An antibody against a DUF397 domain-containing protein

An aspartate on a surface loop stands out in the site this antibody Fv is designed to cover. The target is a DUF397 domain-containing protein from Pseudonocardiaceae. However plausible they look, all structures and binding effects here are predictions, not measurements.

Target sequence: MALQHDYLPAEAFADATWQKATASQPNQSCVEFAKIGRVIGVRDSKLGPDSPILQFTEHEIAAMLTGAKDGEFDHLA

Starting design: VH: EVQLLESGGGLVQPGGSLRLSCAASGFTFSKFSMNWVRQAPGKGLEWVSSIYSENGKQYYADSLKGRFTISRDNSKNTLYLQMNSLRAEDTAVYYCARVDNSAFDIWGQGTLVTVSS VL: QSVLTQPPSASGTPGQRVTISCTGTSSNIRRFAFVSWYQQLPGTAPKLLIYGNDERASGVPNRFSGSKSGTSASLAISGLRSEDFADYYCGTRDLSRKKRVFGGGTRLEIK

Structure prediction before any mutation:
């Protein structure tokens, strides 16, 4: 079973519903997240449909969320 | 609460036209691709049309032969289906459905369209 | 072209496990396509049970499960209950043509 090489084609994200943090709305450019199957897409709201989509597993995003909740990335902002 | 409510169904003669509406509430309508799905009496589900939220592109089942037009008005939170040149085989309950994560996660109650002389 | 094939009926007794198959071709159940399952109780609108091949929709009991292998998908219902009497549909989207398709439906009887 191979990890990470099962990336989805771009057209799979046509059914995605993109979300950004409420703190970014309504007038802020932001990182956007969407889920298709068990894959989490990440993109740039400034580019919208033309944005590259980075793809992550549920586990990778869960780890990032835990770190964010614990303040591990606060110094970058 | 998330809701979809169809209206505009009724009895129409072959060759006639109807416009269906689907009022959405409880979610940010403009972020979701929307669909029409129909079910003839005693039959299974048949996809009719999609309109995508991001690019507004519209797709139709081949069986419609260009007779139906899907549209949306995001300022009114409303999805529409314009049905022209209606035939007896178009008789069905028409459902409005929201797409999330490649699935129809929210459905309306349906509105009945009957095409009969 | 290709149609999703489901058995027209299935049955079981309370407490048993039943599986409902959904068979397509490479053109409609492709490597990257996602299969969903819908329950339609008599006289009601369809309700999403399973999305993304194997993920349960909110509020759906864990006795419902989905899987996909090759050009086939399955819905398994364990611990059958009388309220599971319904029609069940699989559905998917053809990624290349942007068209959607449902199986013909399976009527599940609880004896």
């Amino acid at each position: 079973m191979a990890l990470q090489h099962d990336y989805l084609p771009a057209e799979a994200f046509a059914d995605a519903t993109w979300q950004k943090a409420t703190a970014s709305q309504p007038n802020q450019s932001c990182v956007e997240f969407a889920k298709i199957g068990r894959v989490i897409g990440v993109r740039d709201s400034k580019l919208g449909p033309d944005s590259p989509i980075l793809q992550f597993t549920e586990h990778e995003i869960a780890a990032m969320l835990t770190g964010a909740k614990d303040g591990e990335f606060d110094h970058l902002a | 609460e998330v809701q979809l409510l169809e209206s505009g169904g009724g009895l129409v003669q072959p060759g006639g036209s109807l416009r269906l509406s689907c009022a959405a509430s409880g979610f940010t309508f403009s972020k979701f691709s929307m669909n029409w799905v129909r079910q003839a009496p005693g039959k299974g589900l048949e996809w009719v049309s999609s309109i995508y939220s991001e690019n507004g592109k519209q797709y139709y089942a081949d069986s419609l032969k260009g007779r139906f037009t899907i549209s949306r008005d995001n300022s009114k939170n409303t999805l529409y289906l314009q049905m022209n040149s209606l035939r007896a085989e178009d008789t069905a309950v028409y459902y409005c459905a929201r797409v999330d994560n490649s699935a129809f996660d929210i459905w309306g109650q349906g509105t009945l369209v009957t095409v009969s002389s | 072209q290709s149609v999703l094939t489901q058995p027209p009926s299935a049955s079981g007794t309370p407490g048993q496990r039943v599986t409902i198959s959904c068979t397509g071709t490479s053109s409609n159940i492709r490597r990257f396509a996602f299969v969903s399952w819908y329950q339609q109780l008599p006289g009601t609108a369809p309700k999403l049970l399973i999305y993304g091949n194997d993920e349960r929709a909110s509020g759906v009991p864990n006795r419902f499960s989905g899987s996909k292998s090759g050009t086939s998908a399955s819905l398994a219902i364990s611990g059958l209950r009388s309220e599971d009497f319904a029609d069940y549909y699989c559905g998917t989207r053809d990624l290349s043509r942007k068209k959607r398709v449902f199986g013909g439906g399976t009527r599940l009887e609880i004896k």

The prefixes H: and L: mark the antibody's heavy and light chains, and unprefixed residues are the target's. Numbering is sequential along each chain and follows no antibody scheme. The aspartate, Asp15, starts in salt bridges with L:Arg93 and L:Arg100. Each mutant is made from and compared with the reference, the best design so far, which at first is the starting design.

The first mutant combines H:aspartate 100 to lysine, H:asparagine 101 to isoleucine and L:leucine 95 to tyrosine. In CDR-H3, H:Asp100 hydrogen-bonds to Thr17, while H:Asn101 rests on Ile36 and hydrogen-bonds to the Gly37 backbone. L:Leu95 grazes Pro9, Glu11 and Ala12. Does the combination help, hurt or do neither? It is predicted to hurt badly. No reliable bound structure emerges, so lost hydrogen bonds are only a possible cause.

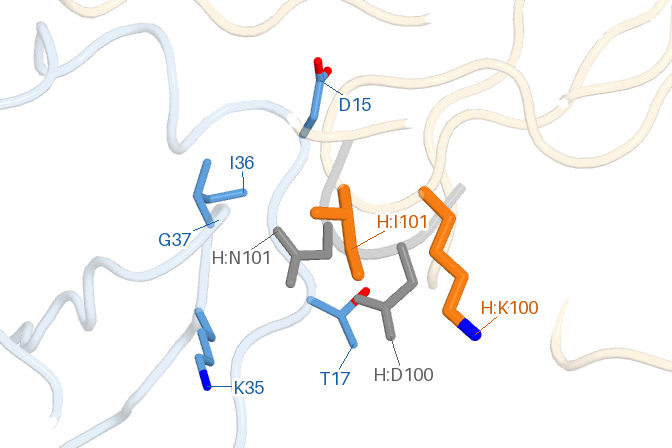
H:asparagine 101 to isoleucine and H:aspartate 100 to lysine near Asp15, Thr17, Ile36 and Gly37, with old side chains gray, new ones orange and target residues blue. The close-ups each come from a single predicted structure, whose polar contacts are dashed; the discussion ignores those that don't recur across predictions.

Would L:serine 96 to lysine, at a CDR-L3 position with no lasting target contact, change binding? Yes, predicted binding is stronger, and this mutant becomes the reference. The lysine finds no regular partner either, but L:Leu95 now packs against Ala12, L:Lys98 meets Ala14, and the H:Val99 backbone hydrogen-bonds to Thr17. The benefit seems indirect, perhaps through how the loop sits.

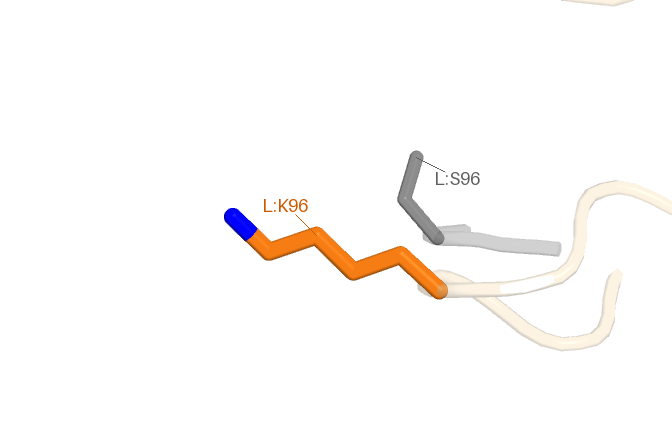
L:serine 96 to lysine, with no target residue near enough to draw.

H:Lys31 in CDR-H1 only brushes Ala16, Thr17 and Trp18. Does H:lysine 31 to serine strengthen binding? No, modelled binding weakens. The serine just reaches Thr17. Hydrogen bonds form from H:Tyr52 to Asp15 and H:Asp100 to Thr17, but H:Ser33 and H:Tyr52 stop packing against Asp15, and H:Val99 loses its Thr17 bond. That exchange may explain the decline.

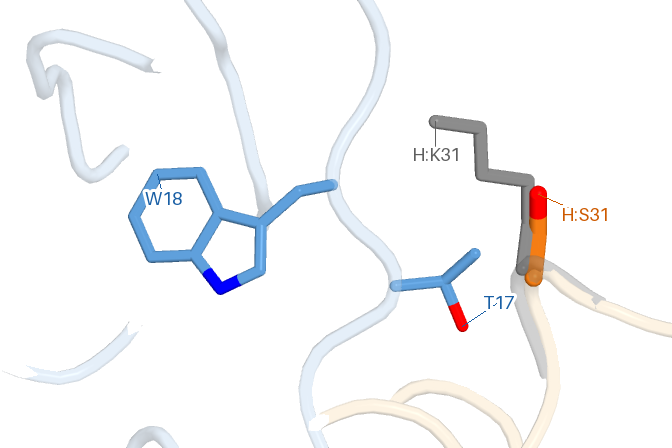
H:lysine 31 to serine beside Thr17 and Trp18.

Its neighbour H:Phe32 lies against Thr17. Is H:phenylalanine 32 to tyrosine worth pursuing? Not for predicted binding, which is about unchanged, so the reference stays. Tyrosine covers Thr17 too, suggesting that the ring does the work and the hydroxyl adds little. H:Lys31 also comes near the similarly charged Lys20.

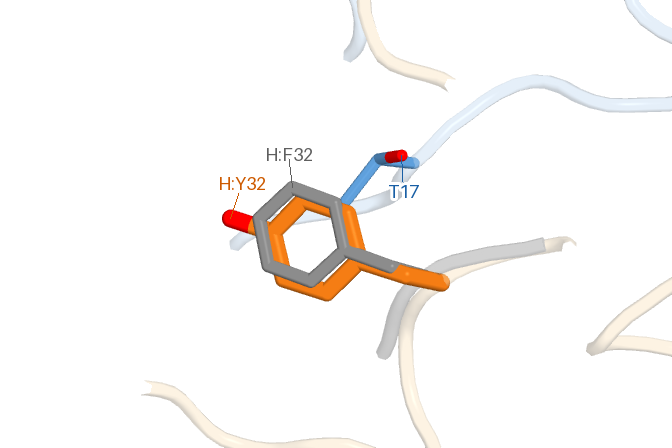
H:phenylalanine 32 to tyrosine beside Thr17.

Take H:lysine 31 to serine, H:glutamate 54 to aspartate and L:phenylalanine 34 to tyrosine. H:Lys31 skims Ala16 through Trp18; H:Glu54 in CDR-H2 salt-bridges to Arg43 and touches Trp18 and Pro49; L:Phe34 in CDR-L1 covers Leu8, Ile36 and Gly37. Helpful, harmful or neutral? Very harmful, by prediction, with no dependable structure to inspect. The serine alone costs less, so the other mutations probably contribute.

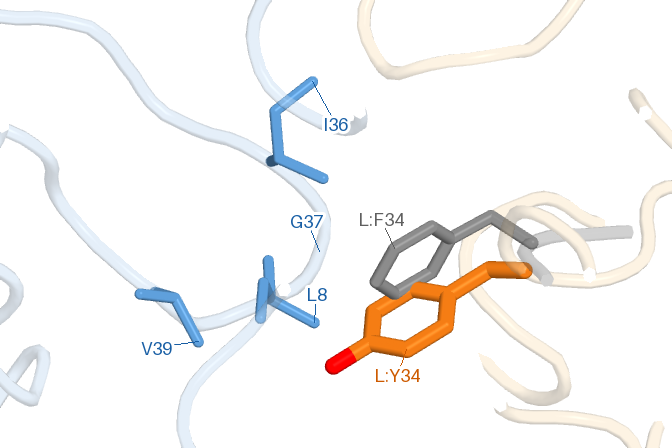
L:phenylalanine 34 to tyrosine among Leu8, Ile36, Gly37 and Val39.

Would L:arginine 30 to glutamate with L:phenylalanine 34 to tyrosine alter binding, given that the arginine has no stable target contact and the ring lies on Leu8, Ile36 and Gly37? Yes, computed binding is far weaker. The tyrosine keeps that packing and adds a hydrogen bond to the Ile36 backbone, and H:Asp100 bonds to Thr17. Yet H:Ser33 and H:Tyr52 come off Asp15, and the H:Val99 bond to Thr17 goes. Fitting the hydroxyl may shift the antibody, though the charge reversal could also be responsible.

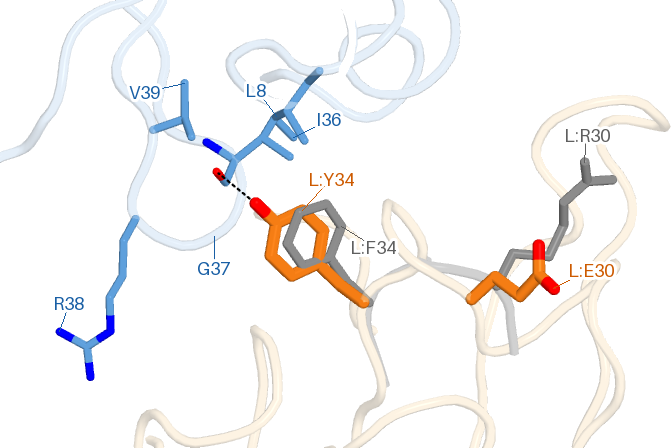
L:phenylalanine 34 to tyrosine and L:arginine 30 to glutamate, shown with Leu8, Ile36 and Gly37.

Does binding strengthen with H:phenylalanine 32 to tyrosine, H:glutamate 54 to aspartate and L:phenylalanine 34 to tyrosine, which replace the partners of Thr17, Arg43 and the Leu8 patch respectively? No, it is predicted to weaken greatly, and the binding arrangement is uncertain. L:Tyr34 is common to this mutant and the previous two, making it a suspect, although it is never tested alone.

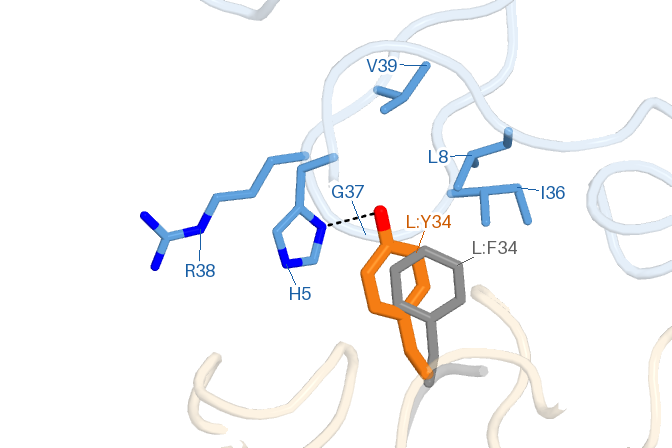
L:phenylalanine 34 to tyrosine near His5, Leu8, Ile36 and Gly37.

H:Ser53 in CDR-H2 lightly touches Ala16. Is H:serine 53 to asparagine worth keeping? No, it is expected to bind worse. The asparagine makes no lasting contact, H:Ser33 and H:Tyr52 lose their Asp15 packing, and H:Asp100 replaces H:Val99 in bonding to Thr17. A larger side chain here may unsettle its neighbours.

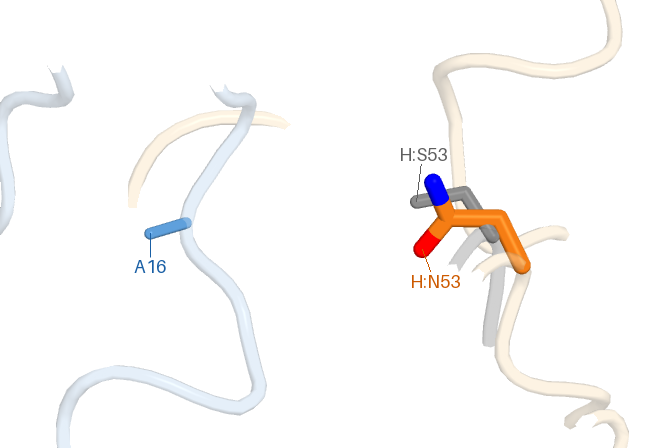
H:serine 53 to asparagine beside Ala16.

The ring of H:Tyr52, in the same loop, lies across Ala14 and Asp15. How does H:tyrosine 52 to methionine rate? It hurts predicted binding. Methionine keeps Asp15 but gives up Ala14. L:Arg93 and L:Lys98 gain contacts with Glu11, while hydrogen bonds to Thr17 and Ala12 and the H:Asn101 contact with Lys35 disappear. A flat ring probably supports this stretch better than a flexible chain.

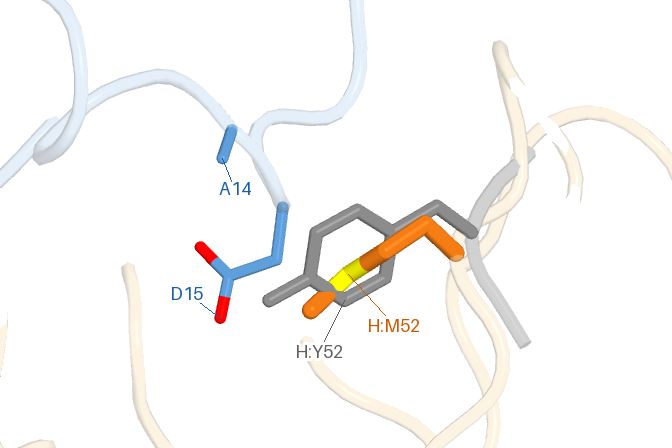
H:tyrosine 52 to methionine beside Ala14 and Asp15.

Consider H:phenylalanine 32 to tyrosine, H:phenylalanine 104 to leucine and L:lysine 98 to histidine. H:Phe32 rests on Thr17, H:Phe104 in CDR-H3 has no regular target partner, and L:Lys98 in CDR-L3 meets Ala14. Would binding differ? Yes, it is modelled as stronger, and all three mutations enter the reference. H:Tyr32 keeps Thr17, H:Leu104 remains unengaged, L:His98 only grazes Ala14, and H:Ser33 gains a hydrogen bond to the Asp15 backbone. Since the tyrosine alone is neutral, the gain probably involves one or both other mutations, acting indirectly.

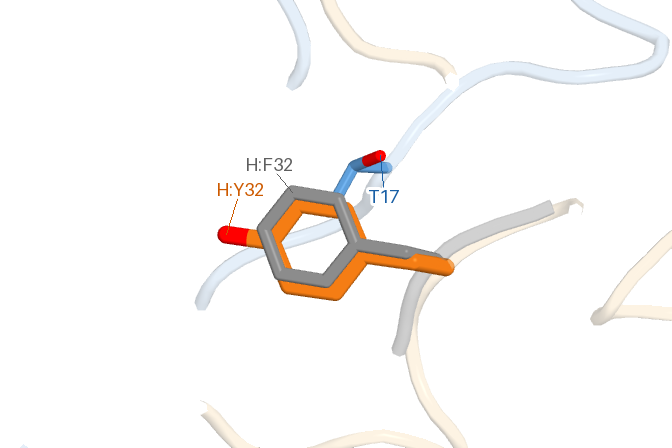
H:phenylalanine 32 to tyrosine next to Thr17.

H:Glu54 pairs with Arg43 and touches Trp18. L:Glu55 in CDR-L2 salt-bridges to Lys35 and Arg38 but sits near the negative Glu58. Does H:glutamate 54 to aspartate with L:glutamate 55 to leucine strengthen binding? Yes, predicted binding improves, and this becomes the reference. H:Asp54 keeps the Arg43 bridge and, with H:Asn55, packs against Pro49. L:Leu55 lies on Gly37 and Arg38, while H:Asn101 leaves Lys35. Nonpolar packing and relief from repulsion may outweigh the lost salt bridges, but the credit cannot be divided between the mutations.

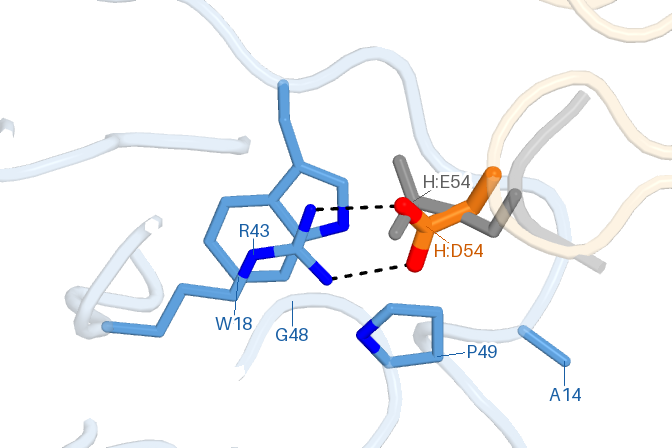
H:glutamate 54 to aspartate near Trp18, Arg43 and Pro49.

Is H:tyrosine 32 to valine with H:asparagine 101 to aspartate worth pursuing, when the old residues hold Thr17 and the Ile36 to Gly37 segment respectively? No, it is predicted to bind far worse. Valine scarcely reaches Thr17. H:Asp101 retains the asparagine's contacts and adds a backbone hydrogen bond to Asp15, but H:Ser33 and H:Tyr52 lose their hold on that residue. Either the missing ring or a new negative charge near Asp15 could be the cause.

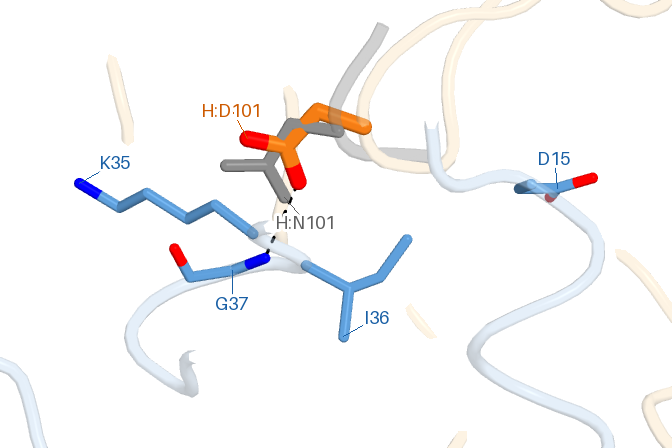
H:asparagine 101 to aspartate among Asp15, Lys35, Ile36 and Gly37.

H:Ser33 in CDR-H1 nestles against Asp15 and hydrogen-bonds to its backbone. Is H:serine 33 to histidine helpful, harmful or neutral? It greatly harms computed binding. The histidine bonds to the Ala14 backbone instead. CDR-H3 gains contacts, but H:Tyr52 leaves Asp15, and H:Asp54 loses Arg43 and Pro49. The ring is probably too bulky here and displaces CDR-H2.

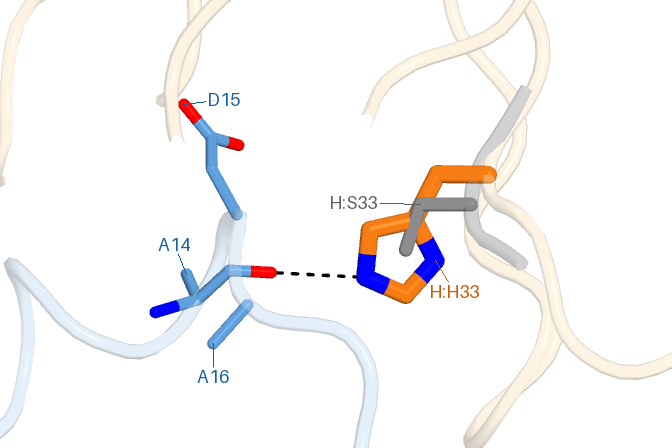
H:serine 33 to histidine beside Ala14, Asp15 and Ala16.

In CDR-L2, L:Asp54 salt-bridges to Arg38, and L:Leu55 lies along Gly37 and Arg38. Would L:aspartate 54 to glycine with L:leucine 55 to proline make a difference? Yes, predicted binding is weaker. Glycine has no lasting contact and proline only brushes Arg38. A looser grip on that arginine is the likely reason, though either residue could also reshape the loop.

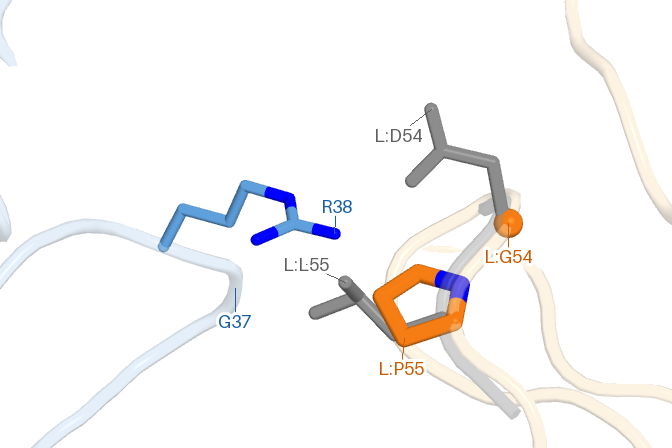
L:leucine 55 to proline and L:aspartate 54 to glycine beside Gly37 and Arg38.

H:Tyr32 covers Thr17, and H:Tyr52 covers Ala14 and Asp15. Does H:tyrosine 32 to phenylalanine with H:tyrosine 52 to arginine strengthen binding? No, modelled binding falls sharply. Phenylalanine keeps Thr17. The arginine touches Ala14 and bonds to its backbone but abandons Asp15, while the H:Ser33 bond to Asp15 and the H:Asp54 bridge to Arg43 break. Arginine is the likelier cause, since the two rings were earlier interchangeable at H:32.

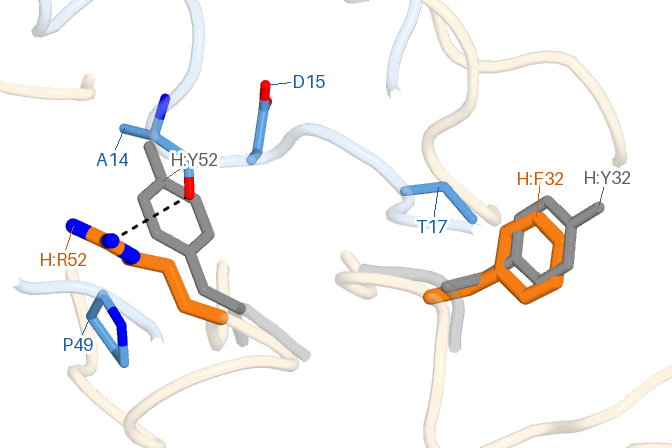
H:tyrosine 52 to arginine and H:tyrosine 32 to phenylalanine with Ala14, Asp15, Thr17 and Pro49.

Another mutant carries H:serine 33 to glutamine, L:glycine 52 to aspartate and L:arginine 93 to tryptophan. H:Ser33 holds Asp15, L:Gly52 skims Gly37, and L:Arg93 in CDR-L3 salt-bridges to Asp15 while hydrogen-bonding to the Glu11 and Ala12 backbone. Is it worth taking further? No, it is expected to bind much worse. No trustworthy complex emerges, but crowding Asp15 while removing a positive partner is a plausible explanation.

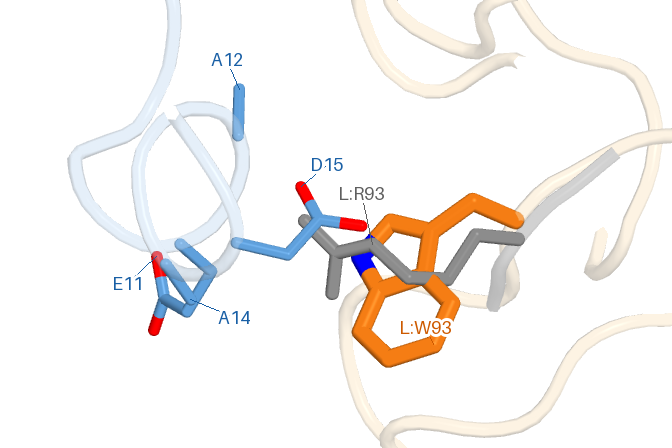
L:arginine 93 to tryptophan, laid onto the earlier design's pose, with Glu11, Ala12, Ala14 and Asp15.

H:Lys31 grazes Ala16 through Trp18, H:Asp54 pairs with Arg43, and both H:Asp54 and H:Asn55 touch Pro49. How do H:lysine 31 to serine, H:aspartate 54 to methionine and H:asparagine 55 to isoleucine rate together? They hurt predicted binding. Serine and isoleucine preserve the old contacts, and methionine lies against Arg43, Gly48 and Pro49 without a salt bridge. The missing charge may matter, but the serine was already harmful alone.

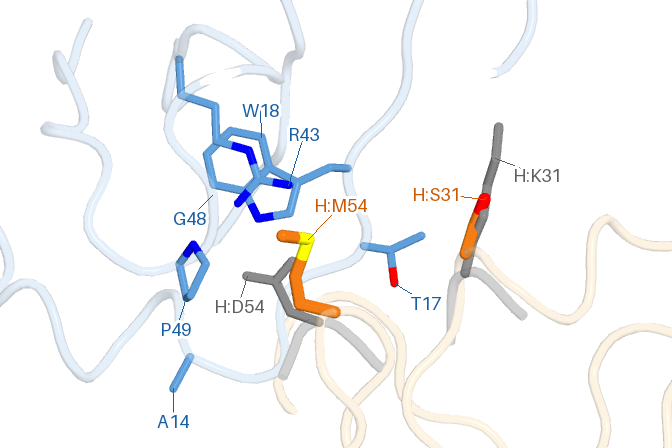
H:aspartate 54 to methionine and H:lysine 31 to serine near Thr17, Trp18, Arg43 and Pro49.

H:Tyr52 spans Ala14 and Asp15, and H:Ser102 in CDR-H3 just reaches Ile36. Would H:tyrosine 52 to histidine with H:serine 102 to valine change binding? No, the prediction is essentially the same, and the reference stays. Histidine keeps the packing and bonds to the Ala14 backbone, while valine settles against Ile36. One ring may stand in for another, although the mutations could also offset each other.

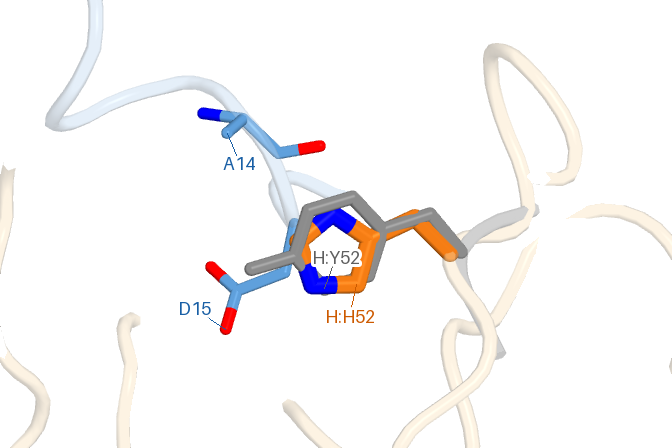
H:tyrosine 52 to histidine beside Ala14 and Asp15.

Which design is best overall? The last reference, predicted to bind far better than the start, with a confidently modelled interface. Its new residues are H:Tyr32, H:Asp54, H:Leu104, L:Leu55, L:Lys96 and L:His98.

Final design: VH: EVQLLESGGGLVQPGGSLRLSCAASGFTFSKYSMNWVRQAPGKGLEWVSSIYSDNGKQYYADSLKGRFTISRDNSKNTLYLQMNSLRAEDTAVYYCARVDNSALDIWGQGTLVTVSS VL: QSVLTQPPSASGTPGQRVTISCTGTSSNIRRFAFVSWYQQLPGTAPKLLIYGNDLRASGVPNRFSGSKSGTSASLAISGLRSEDFADYYCGTRDLKRHKRVFGGGTRLEIK

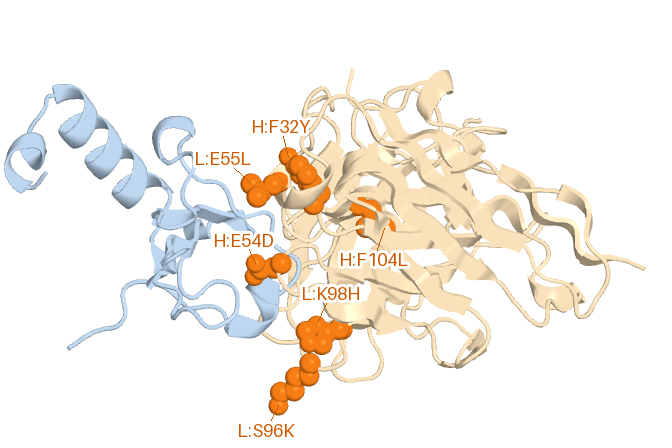
The whole final complex, with the target pale blue, the antibody pale orange and side chains that differ from the start as orange spheres.

What does this target want from a binder? The predictions favor enclosing Asp15, with positive arginines at L:93 and L:100, a small hydrogen-bonding serine at H:33, a ring at H:52 and valine at H:99. Around that centre they favor phenylalanine or tyrosine at H:32 against Thr17, and acidic residues at H:54 and L:54 facing Arg43 and Arg38. The surface from Ile36 to Arg38 is best served by asparagine at H:101, leucine at L:55 and phenylalanine at L:34, which also covers Leu8, while nonpolar L:Phe32 and L:Leu95 meet Pro9. Lysine is preferred to serine at H:31 and L:96 despite little direct contact.

The predictions argue against enlarging H:Ser33 or H:Ser53 and against a flexible chain at H:52. Tyrosine at L:34 and replacements of H:Asn101, L:Asp54 or L:Arg93 also look unfavorable, though that evidence comes only from combined mutations. Above all, they favor preserving the packing around Asp15, since mutants that lose it fare worse even when they gain hydrogen bonds.